The starting design is a 93-residue helical minibinder that lays its second helix across a bacterial Imm33-like domain-containing protein.

Target sequence: MTVVSEQIKECQDQNSIPIFPLFNQMIVISEGVLEGDFVDAVRYPSPQHMTGWWLTTNLYNNDIKTLKTIHYHHLAFKRPDLIKYLALPFGFRFLSENKMIWFDEGVLS

Starting binder sequence: ITAEELLRSIETAERMNEPNYAFIAFLSLVKFESEEPEEFEKIFGEKKVMDAVNAQKFVLGQDDDLGLTDEEIKKFFLDNLKILRKRLSKALS

Backbone model:
Amino acid sequence: MTVVSEQIKECQDQNSIPIFPLFNQMIVISEGVLEGDFVDAVRYPSPQHMTGWWLTTNLYNNDIKTLKTIHYHHLAFKRPDLIKYLALPFGFRFLSENKMIWFDEGVLS
Amino acid sequence: ITAEELLRSIETAERMNEPNYAFIAFLSLVKFESEEPEEFEKIFGEKKVMDAVNAQKFVLGQDDDLGLTDEEIKKFFLDNLKILRKRLSKALS
Repeated sequence: MTVVSEQIKECQDQNSIPIFPLFNQMIVISEGVLEGDFVDAVRYPSPQHMTGWWLTTNLYNNDIKTLKTIHYHHLAFKRPDLIKYLALPFGFRFLSENKMIWFDEGVLS
Repeated sequence: ITAEELLRSIETAERMNEPNYAFIAFLSLVKFESEEPEEFEKIFGEKKVMDAVNAQKFVLGQDDDLGLTDEEIKKFFLDNLKILRKRLSKALS
């Protein structure tokens, strides 16, 4: 399966329409994400220059000042295991450890 | 991903001539390397070809603004993908 086909399949399994990240959009990450740690991910409604994704790990201390913003293409290169989830529309969440995906209506409000 | 699907992804990027398609083609290359490492090495293992693979990995691995326009980044990726397409087409013919 191609990368795009996997993204579409994940969205179809969730009865949702994909919103594809673009290579130059920005993504929010915590410590541990680029190092390969398991992630807890949330996609917030966002401006066009942002994917909307916030990816955190167990190393995140809930201090938003410790988060950093990187290009989507850098994240996708370093974490190809996550790409298939990243077209899920706003409001979706996933845990990479157990591959759990759900819609959280509270994310949209 | 198959070698034929990878070839079609690169060909699509060349036809569309747009940065996001070039990026998708590179992600397809990384996926192929991960899933079919022996076939990847057989097709792309020559140093000059691997230099094109590694150049693209280096650019995508940067956190920094490279000072390049979207057009320059697109040209960079498409030039390197062309090297890979030629080798891949030969391997599949």

Every structure and binding change described here is computed rather than measured.

Along helix 2, binder Pro19 and Asn20 meet the target loop carrying Leu22 and Phe23. Binder Phe23, Phe26 and Leu27 cover a patch that includes target Tyr72, His73, Ala76 and Phe77, while binder Lys31 reaches the target's N-terminus. Helices 4 and 5 add flanking contacts. Mutations always refer to the binder, and each mutant is built on the running best.

Does p.Ser28Asp leave predicted binding better or worse than in the starting design? Far better, and it becomes the running best. In helix 2, serine only grazes target Val3, whereas aspartate rests against target Thr2 and Val3 and hydrogen-bonds to the Val3 backbone. A carboxylate suits the exposed amide groups at the start of a helix, which probably explains the gain.

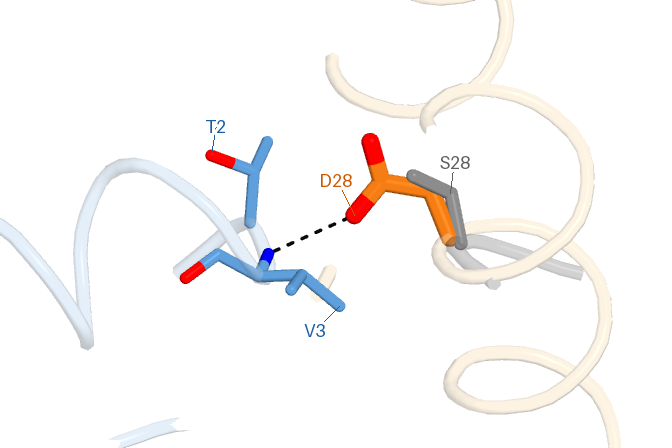
The p.Ser28Asp site beside target Thr2 and Val3, with the old side chain gray, the new one orange and target residues blue. Dashes in these pictures mark polar contacts in a single prediction; the text goes by what most predictions agree on, which may be fewer bonds.

Does pairing p.Ile1Asn with p.Glu5Leu do anything to modelled binding? Yes, it weakens it. The binder's first residue loses its contact with target Thr2, and position 5 in helix 1 trades a hydrogen bond to the target Met1 backbone for a faint touch on Thr2. Either loss could matter, and both mutations are dropped.

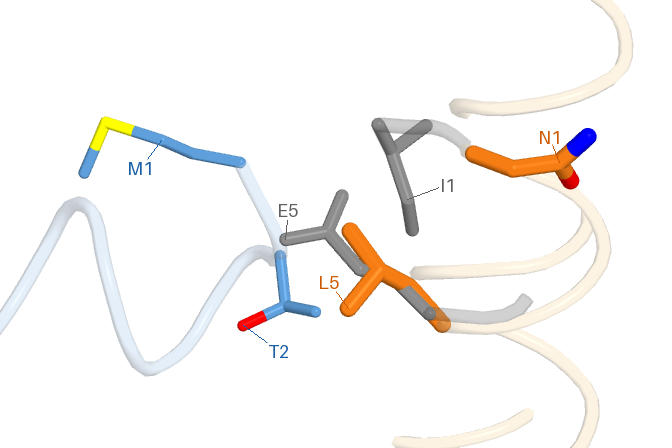
The p.Ile1Asn and p.Glu5Leu sites with target Met1 and Thr2.

Is the mutant with p.Asp63Arg and p.Asp64Asn predicted to outperform the running best? No, it underperforms. In this binder loop, Arg63 keeps contact with target His74 but brings a positive charge near target Lys68, and Asn64 gives up a marginal contact with target His71. Repulsion is a plausible cause, though the pair cannot be separated.

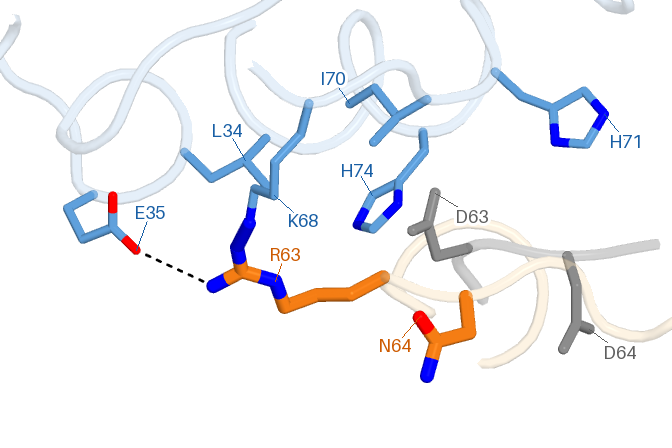
The p.Asp63Arg and p.Asp64Asn sites near target Lys68, His71 and His74.

Do p.Lys31His and p.Asp63Gln together make predicted binding better or worse? Far worse. In helix 2, His31 reaches target Val3 and the Pro80 backbone but lacks lysine's salt bridge to target Glu6. Loop residue 63 leaves target His74 and only brushes His73. New contacts form elsewhere, suggesting a shifted fit, and neither mutation can be blamed alone.

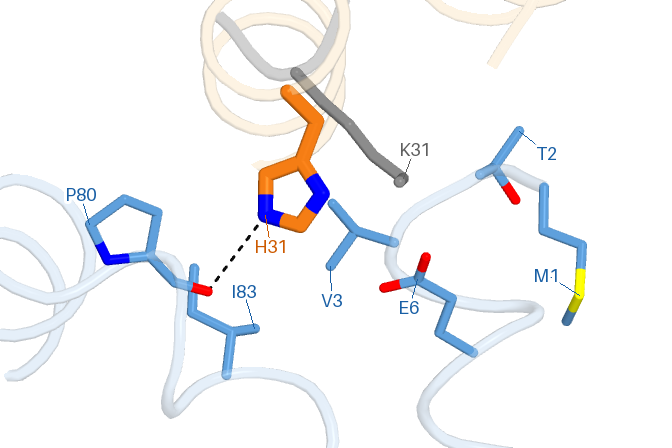
The p.Lys31His site among target Thr2, Val3, Glu6 and Pro80.

Does combining p.Glu18Ser with p.Asp28Ser affect computed binding at all? Yes, it weakens it greatly. Binder loop position 18 has no lasting contact in either form, while Ser28 gives up the hydrogen bond to the target Val3 backbone. Since this reverses the first mutation, position 28 is the likely cause.

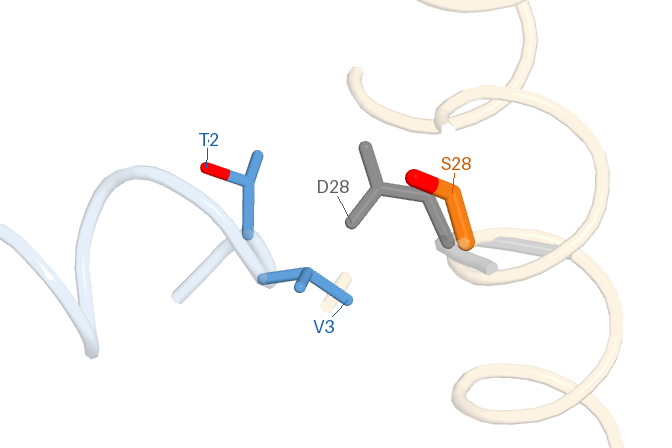
The p.Asp28Ser site beside target Thr2 and Val3.

Does the p.Asp63His mutant outperform the running best in predicted binding? No, they perform alike, so aspartate stays. The loop residue goes from leaning on target His74 to skimming target His71. Its negative charge appears dispensable in this design.

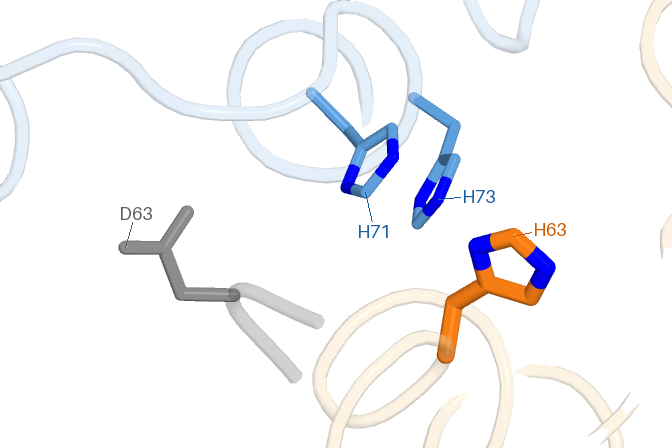
The p.Asp63His site near target His71 and His73, with the old binder laid onto the new pose.

Is binding expected to be better or worse with p.Asn20Trp? Worse. In helix 2, asparagine sits against target Leu22 and hydrogen-bonds to the target Phe23 backbone. Tryptophan instead contacts target Val4 and Phe20, and neighboring binder Pro19 loses target Phe23. The added hydrophobic surface seems a poor substitute for a small, well-placed amide.

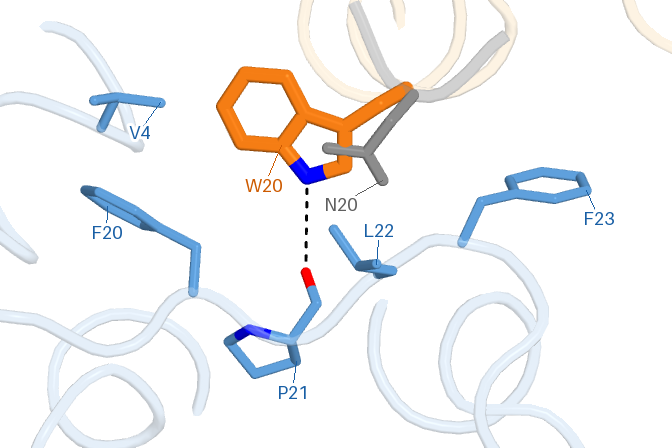
The p.Asn20Trp site with target Val4, Phe20, Leu22 and Phe23.

Do p.Ile1Leu and p.Phe23Arg do anything to predicted binding? Yes, together they weaken it sharply. Binder Leu1 keeps target Thr2 and adds Met1. In helix 2, Arg23 retains target Phe23 and His73 but loses Tyr72 and Ala76, and binder Asn20 loses its hydrogen bond. Putting a charge into a largely aromatic patch is probably costly, although that mutation is not tested alone.

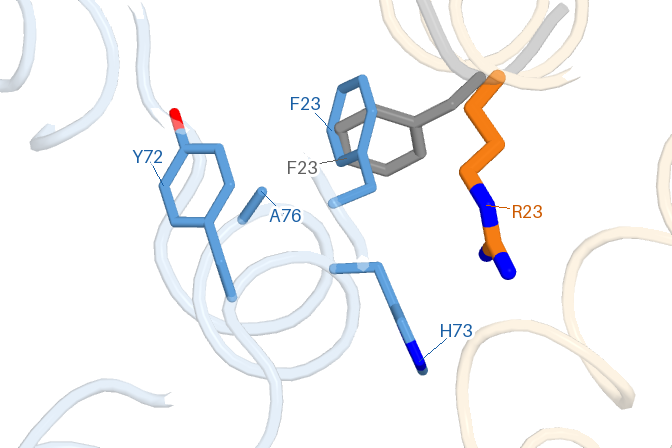
The p.Phe23Arg site against target Phe23, Tyr72, His73 and Ala76.

Does the p.Lys31Leu mutant beat the running best at modelled binding? No, they are about level, and lysine stays. Leucine exchanges the contact with target Thr2 and the salt bridge to Glu6 for packing against Val3. The salt bridge therefore looks replaceable, perhaps because nonpolar contact compensates.

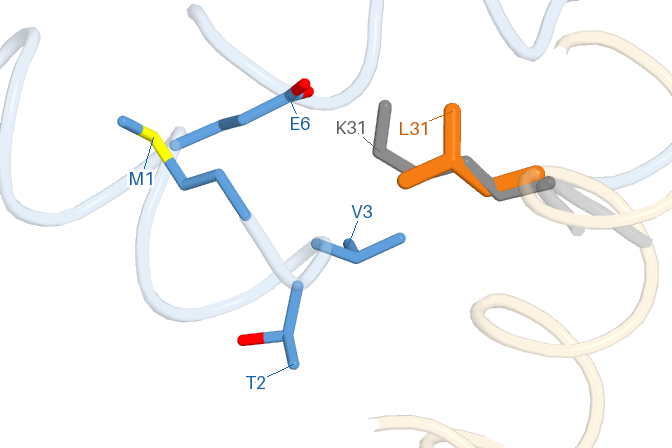
The p.Lys31Leu site with target Met1, Thr2, Val3 and Glu6.

Do p.Asp28Leu and p.Asp65Glu leave predicted binding better or worse? Far worse. Beforehand, binder Asp28 bonds to the target Val3 backbone, and loop residue Asp65 lightly touches target His71. The mutant cannot be placed reliably on the target, so its contacts are unknown. Leucine's side chain cannot accept a hydrogen bond, which makes position 28 the stronger suspect.

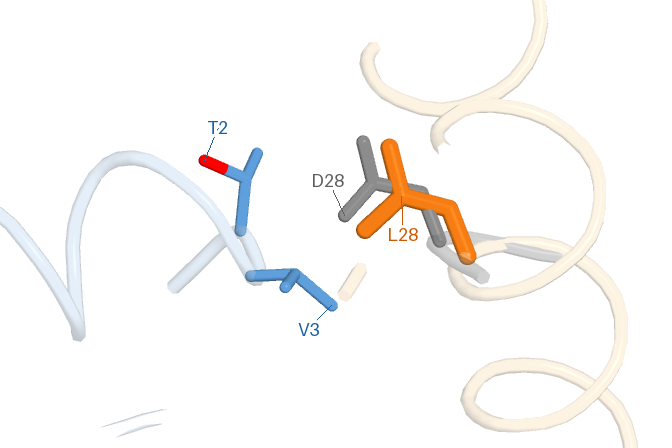
The p.Asp28Leu site with target Thr2 and Val3.

Does p.Ile1Ser change computed binding at all? Not really, and it is not kept. Isoleucine lies against target Thr2, while serine hardly reaches target Met1. Packing from the binder's tip seems to matter little, or is offset as binder Glu5 and Lys31 pick up contacts nearby.

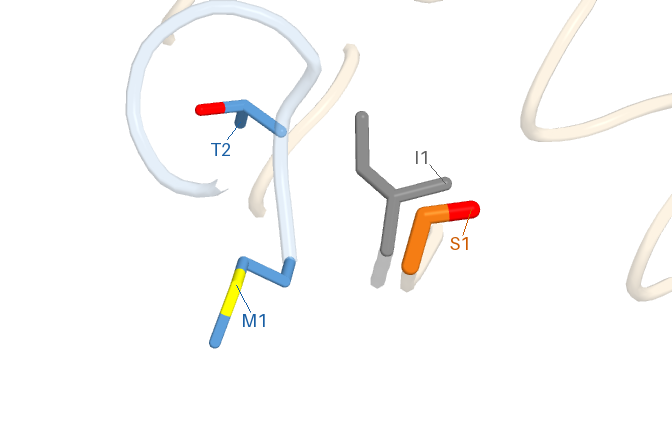
The p.Ile1Ser site beside target Met1 and Thr2.

Is the p.Gln62His mutant expected to bind better than the running best? No, they perform alike, and glutamine remains. Both side chains only graze target His74 from the binder loop, consistent with a position at the rim of the interface.

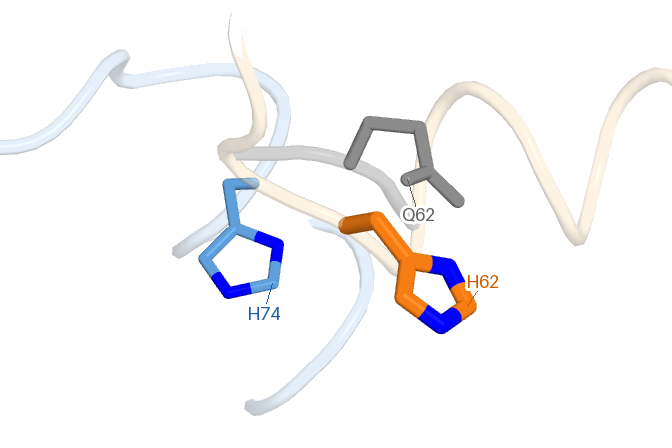
The p.Gln62His site near target His74.

With p.Asn20Tyr and p.Lys31Leu, does predicted binding come out better or worse? Far worse. Tyrosine contacts target Phe20 in place of Leu22 and the Phe23 backbone, while leucine again swaps the salt bridge for contact with target Val3. Because p.Lys31Leu alone is neutral, and tryptophan at position 20 also hurts, losing Asn20 is the likelier cause, though the mutations may compound each other.

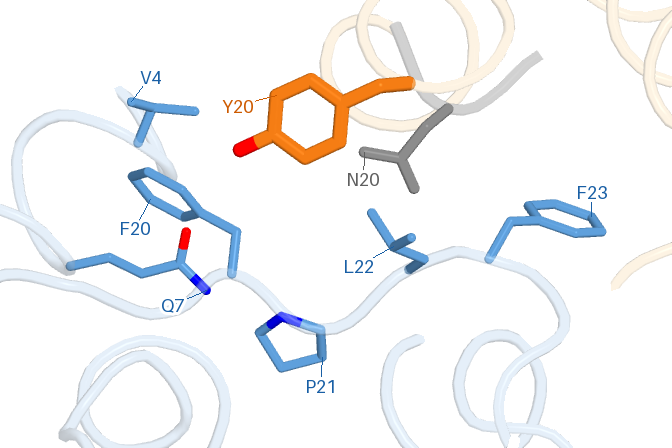
The p.Asn20Tyr site with target Phe20, Pro21, Leu22 and Phe23.

Does pairing p.Leu60Ala with p.Asp65Asn do anything to modelled binding? Yes, it strengthens it, and both join Asp28 in the running best. In helix 4, alanine keeps target Phe77 but releases His73, which loop residue Asn65 now touches and hydrogen-bonds to. Binder Asp63 also gains hydrogen bonds to target His71, which Asp65 only skimmed. The smaller residue may let the loop settle closer, but the credit belongs to the pair.

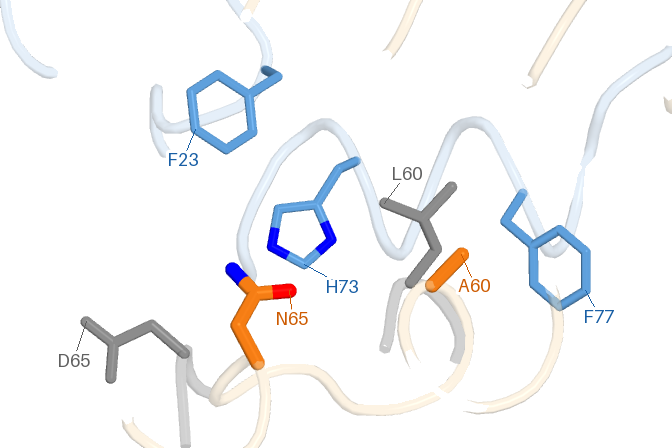
The p.Leu60Ala and p.Asp65Asn sites with target Phe23, His73 and Phe77.

Does p.Asp28Leu on its own outperform this running best in predicted binding? No, it falls far short. Again no reliable arrangement of the complex emerges. With no accompanying mutation, the loss traces to position 28, where nonpolar bulk apparently cannot replace aspartate's bond to the target Val3 backbone.

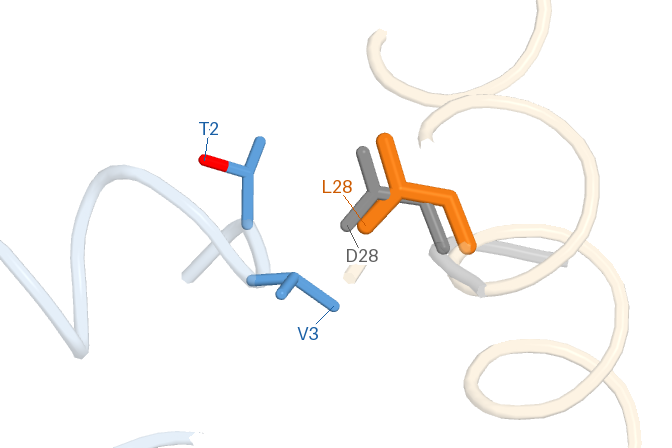
The p.Asp28Leu site beside target Thr2 and Val3.

Does p.Pro19Leu make computed binding better or worse? Better, and it is carried forward. Both residues contact target Phe23 from early in helix 2, but leucine may fit the ring more comfortably or free the helix to adjust. Elsewhere, binder Phe23 regains target Tyr72, the binder Ala60 backbone bonds to target His73, and binder Asn65 bonds to target Asn24, although some other packing is lost.

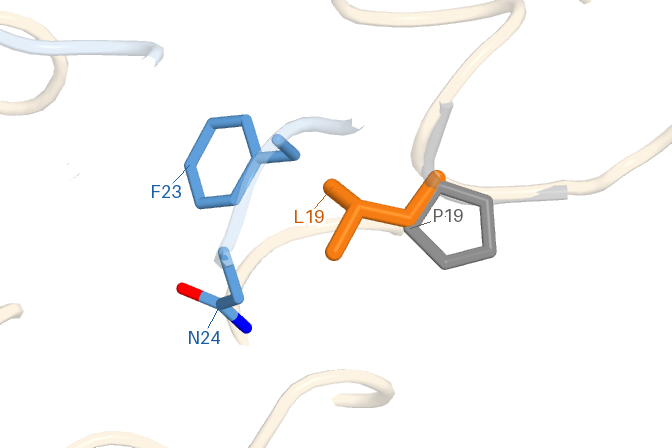
The p.Pro19Leu site with target Phe23 and Asn24.

Does p.Asn65Gly have any effect on predicted binding? Not really, so asparagine stays. Glycine gives up the loop's hydrogen bonds to target Asn24 and His73, and the contacts do not explain why this costs so little. The result cautions against crediting those bonds for the earlier gains.

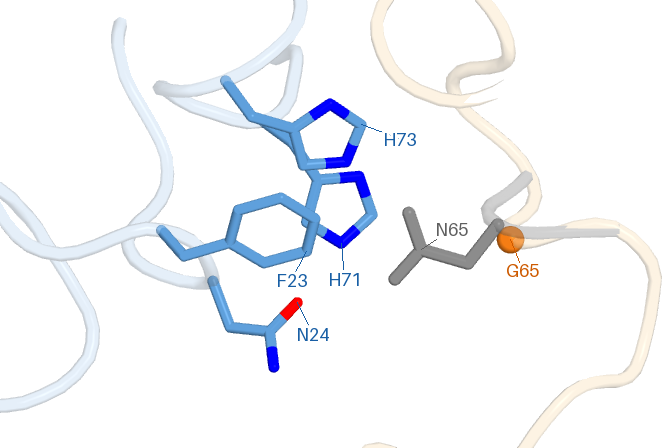
The p.Asn65Gly site near target Phe23, Asn24, His71 and His73.

Is the p.Lys31Arg mutant predicted to outperform the running best? No, they perform alike, and lysine is retained. Arginine preserves the salt bridge to target Glu6, the contact with Val3 and the bond to the Met1 backbone, and it also bonds to the Thr2 backbone. The two long, positive side chains seem to do much the same job.

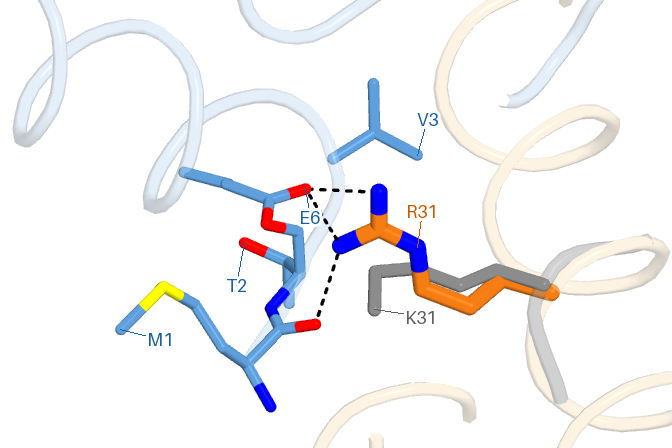
The p.Lys31Arg site with target Met1, Thr2, Val3 and Glu6.

Do p.Met16Lys and p.Gly61Glu leave modelled binding better or worse? Neither; it looks about equal, and they are not kept. Position 16 in helix 1 makes no lasting target contact either way. In helix 4, Gly61 only brushes target His74 and Phe77, whereas glutamate lies against Phe77 and forms a salt bridge with target Lys78. The cost of pulling these charges from water may cancel the benefit.

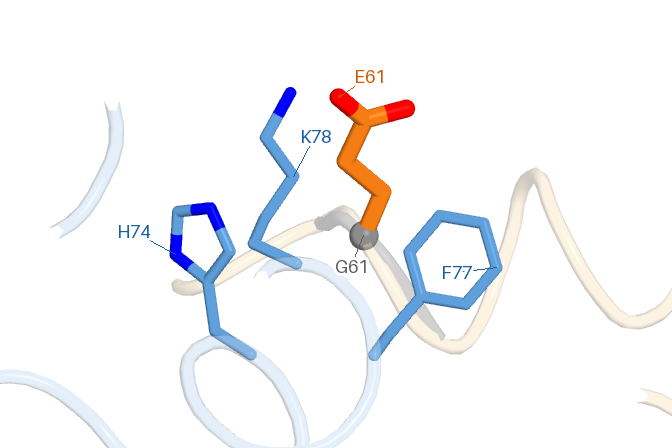
The p.Gly61Glu site with target His74, Phe77 and Lys78.

The best design overall carries p.Pro19Leu, p.Ser28Asp, p.Leu60Ala and p.Asp65Asn. It is predicted to bind far better than the start, and its interface is modelled with confidence.

Final binder sequence: ITAEELLRSIETAERMNELNYAFIAFLDLVKFESEEPEEFEKIFGEKKVMDAVNAQKFVAGQDDNLGLTDEEIKKFFLDNLKILRKRLSKALS

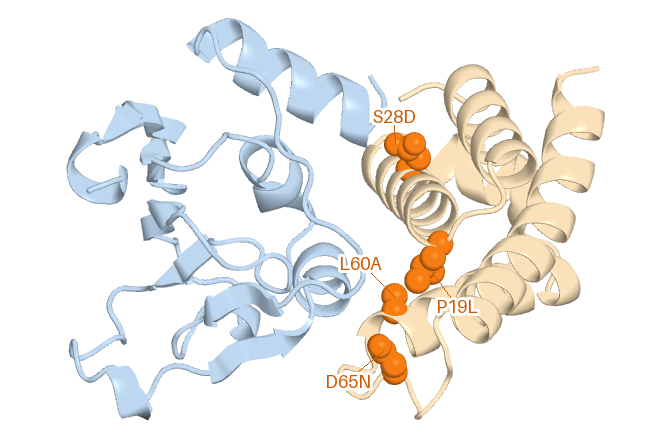
The final complex, with the target pale blue, the binder pale orange and side chains that differ from the start as orange spheres.

Against this target, the predictions favor a helix that combines hydrophobic packing with short polar side chains bonded to the target's backbone. The clearest preference is aspartate at binder position 28, facing target Val3, followed by asparagine at 20, facing target Phe23. Between them, binder Phe23 appears to suit the patch around target Tyr72 and His73, and leucine does better than proline at binder position 19. Binder Ile24, Phe26 and Leu27 complete this face, though no mutant tests them.

The edges are more tolerant. Binder Ala60 and Asn65 are favored as a pair, though glycine later serves as well at 65. Position 31 accepts lysine, arginine or leucine, and positions 1, 62 and 63 each tolerate the single substitution tried. The predictions argue against serine or leucine at 28 and large aromatics at 20. On the less certain evidence of paired mutations, they also discourage arginine at 23, histidine at 31 alongside glutamine at 63, and a positive charge next to target Lys68.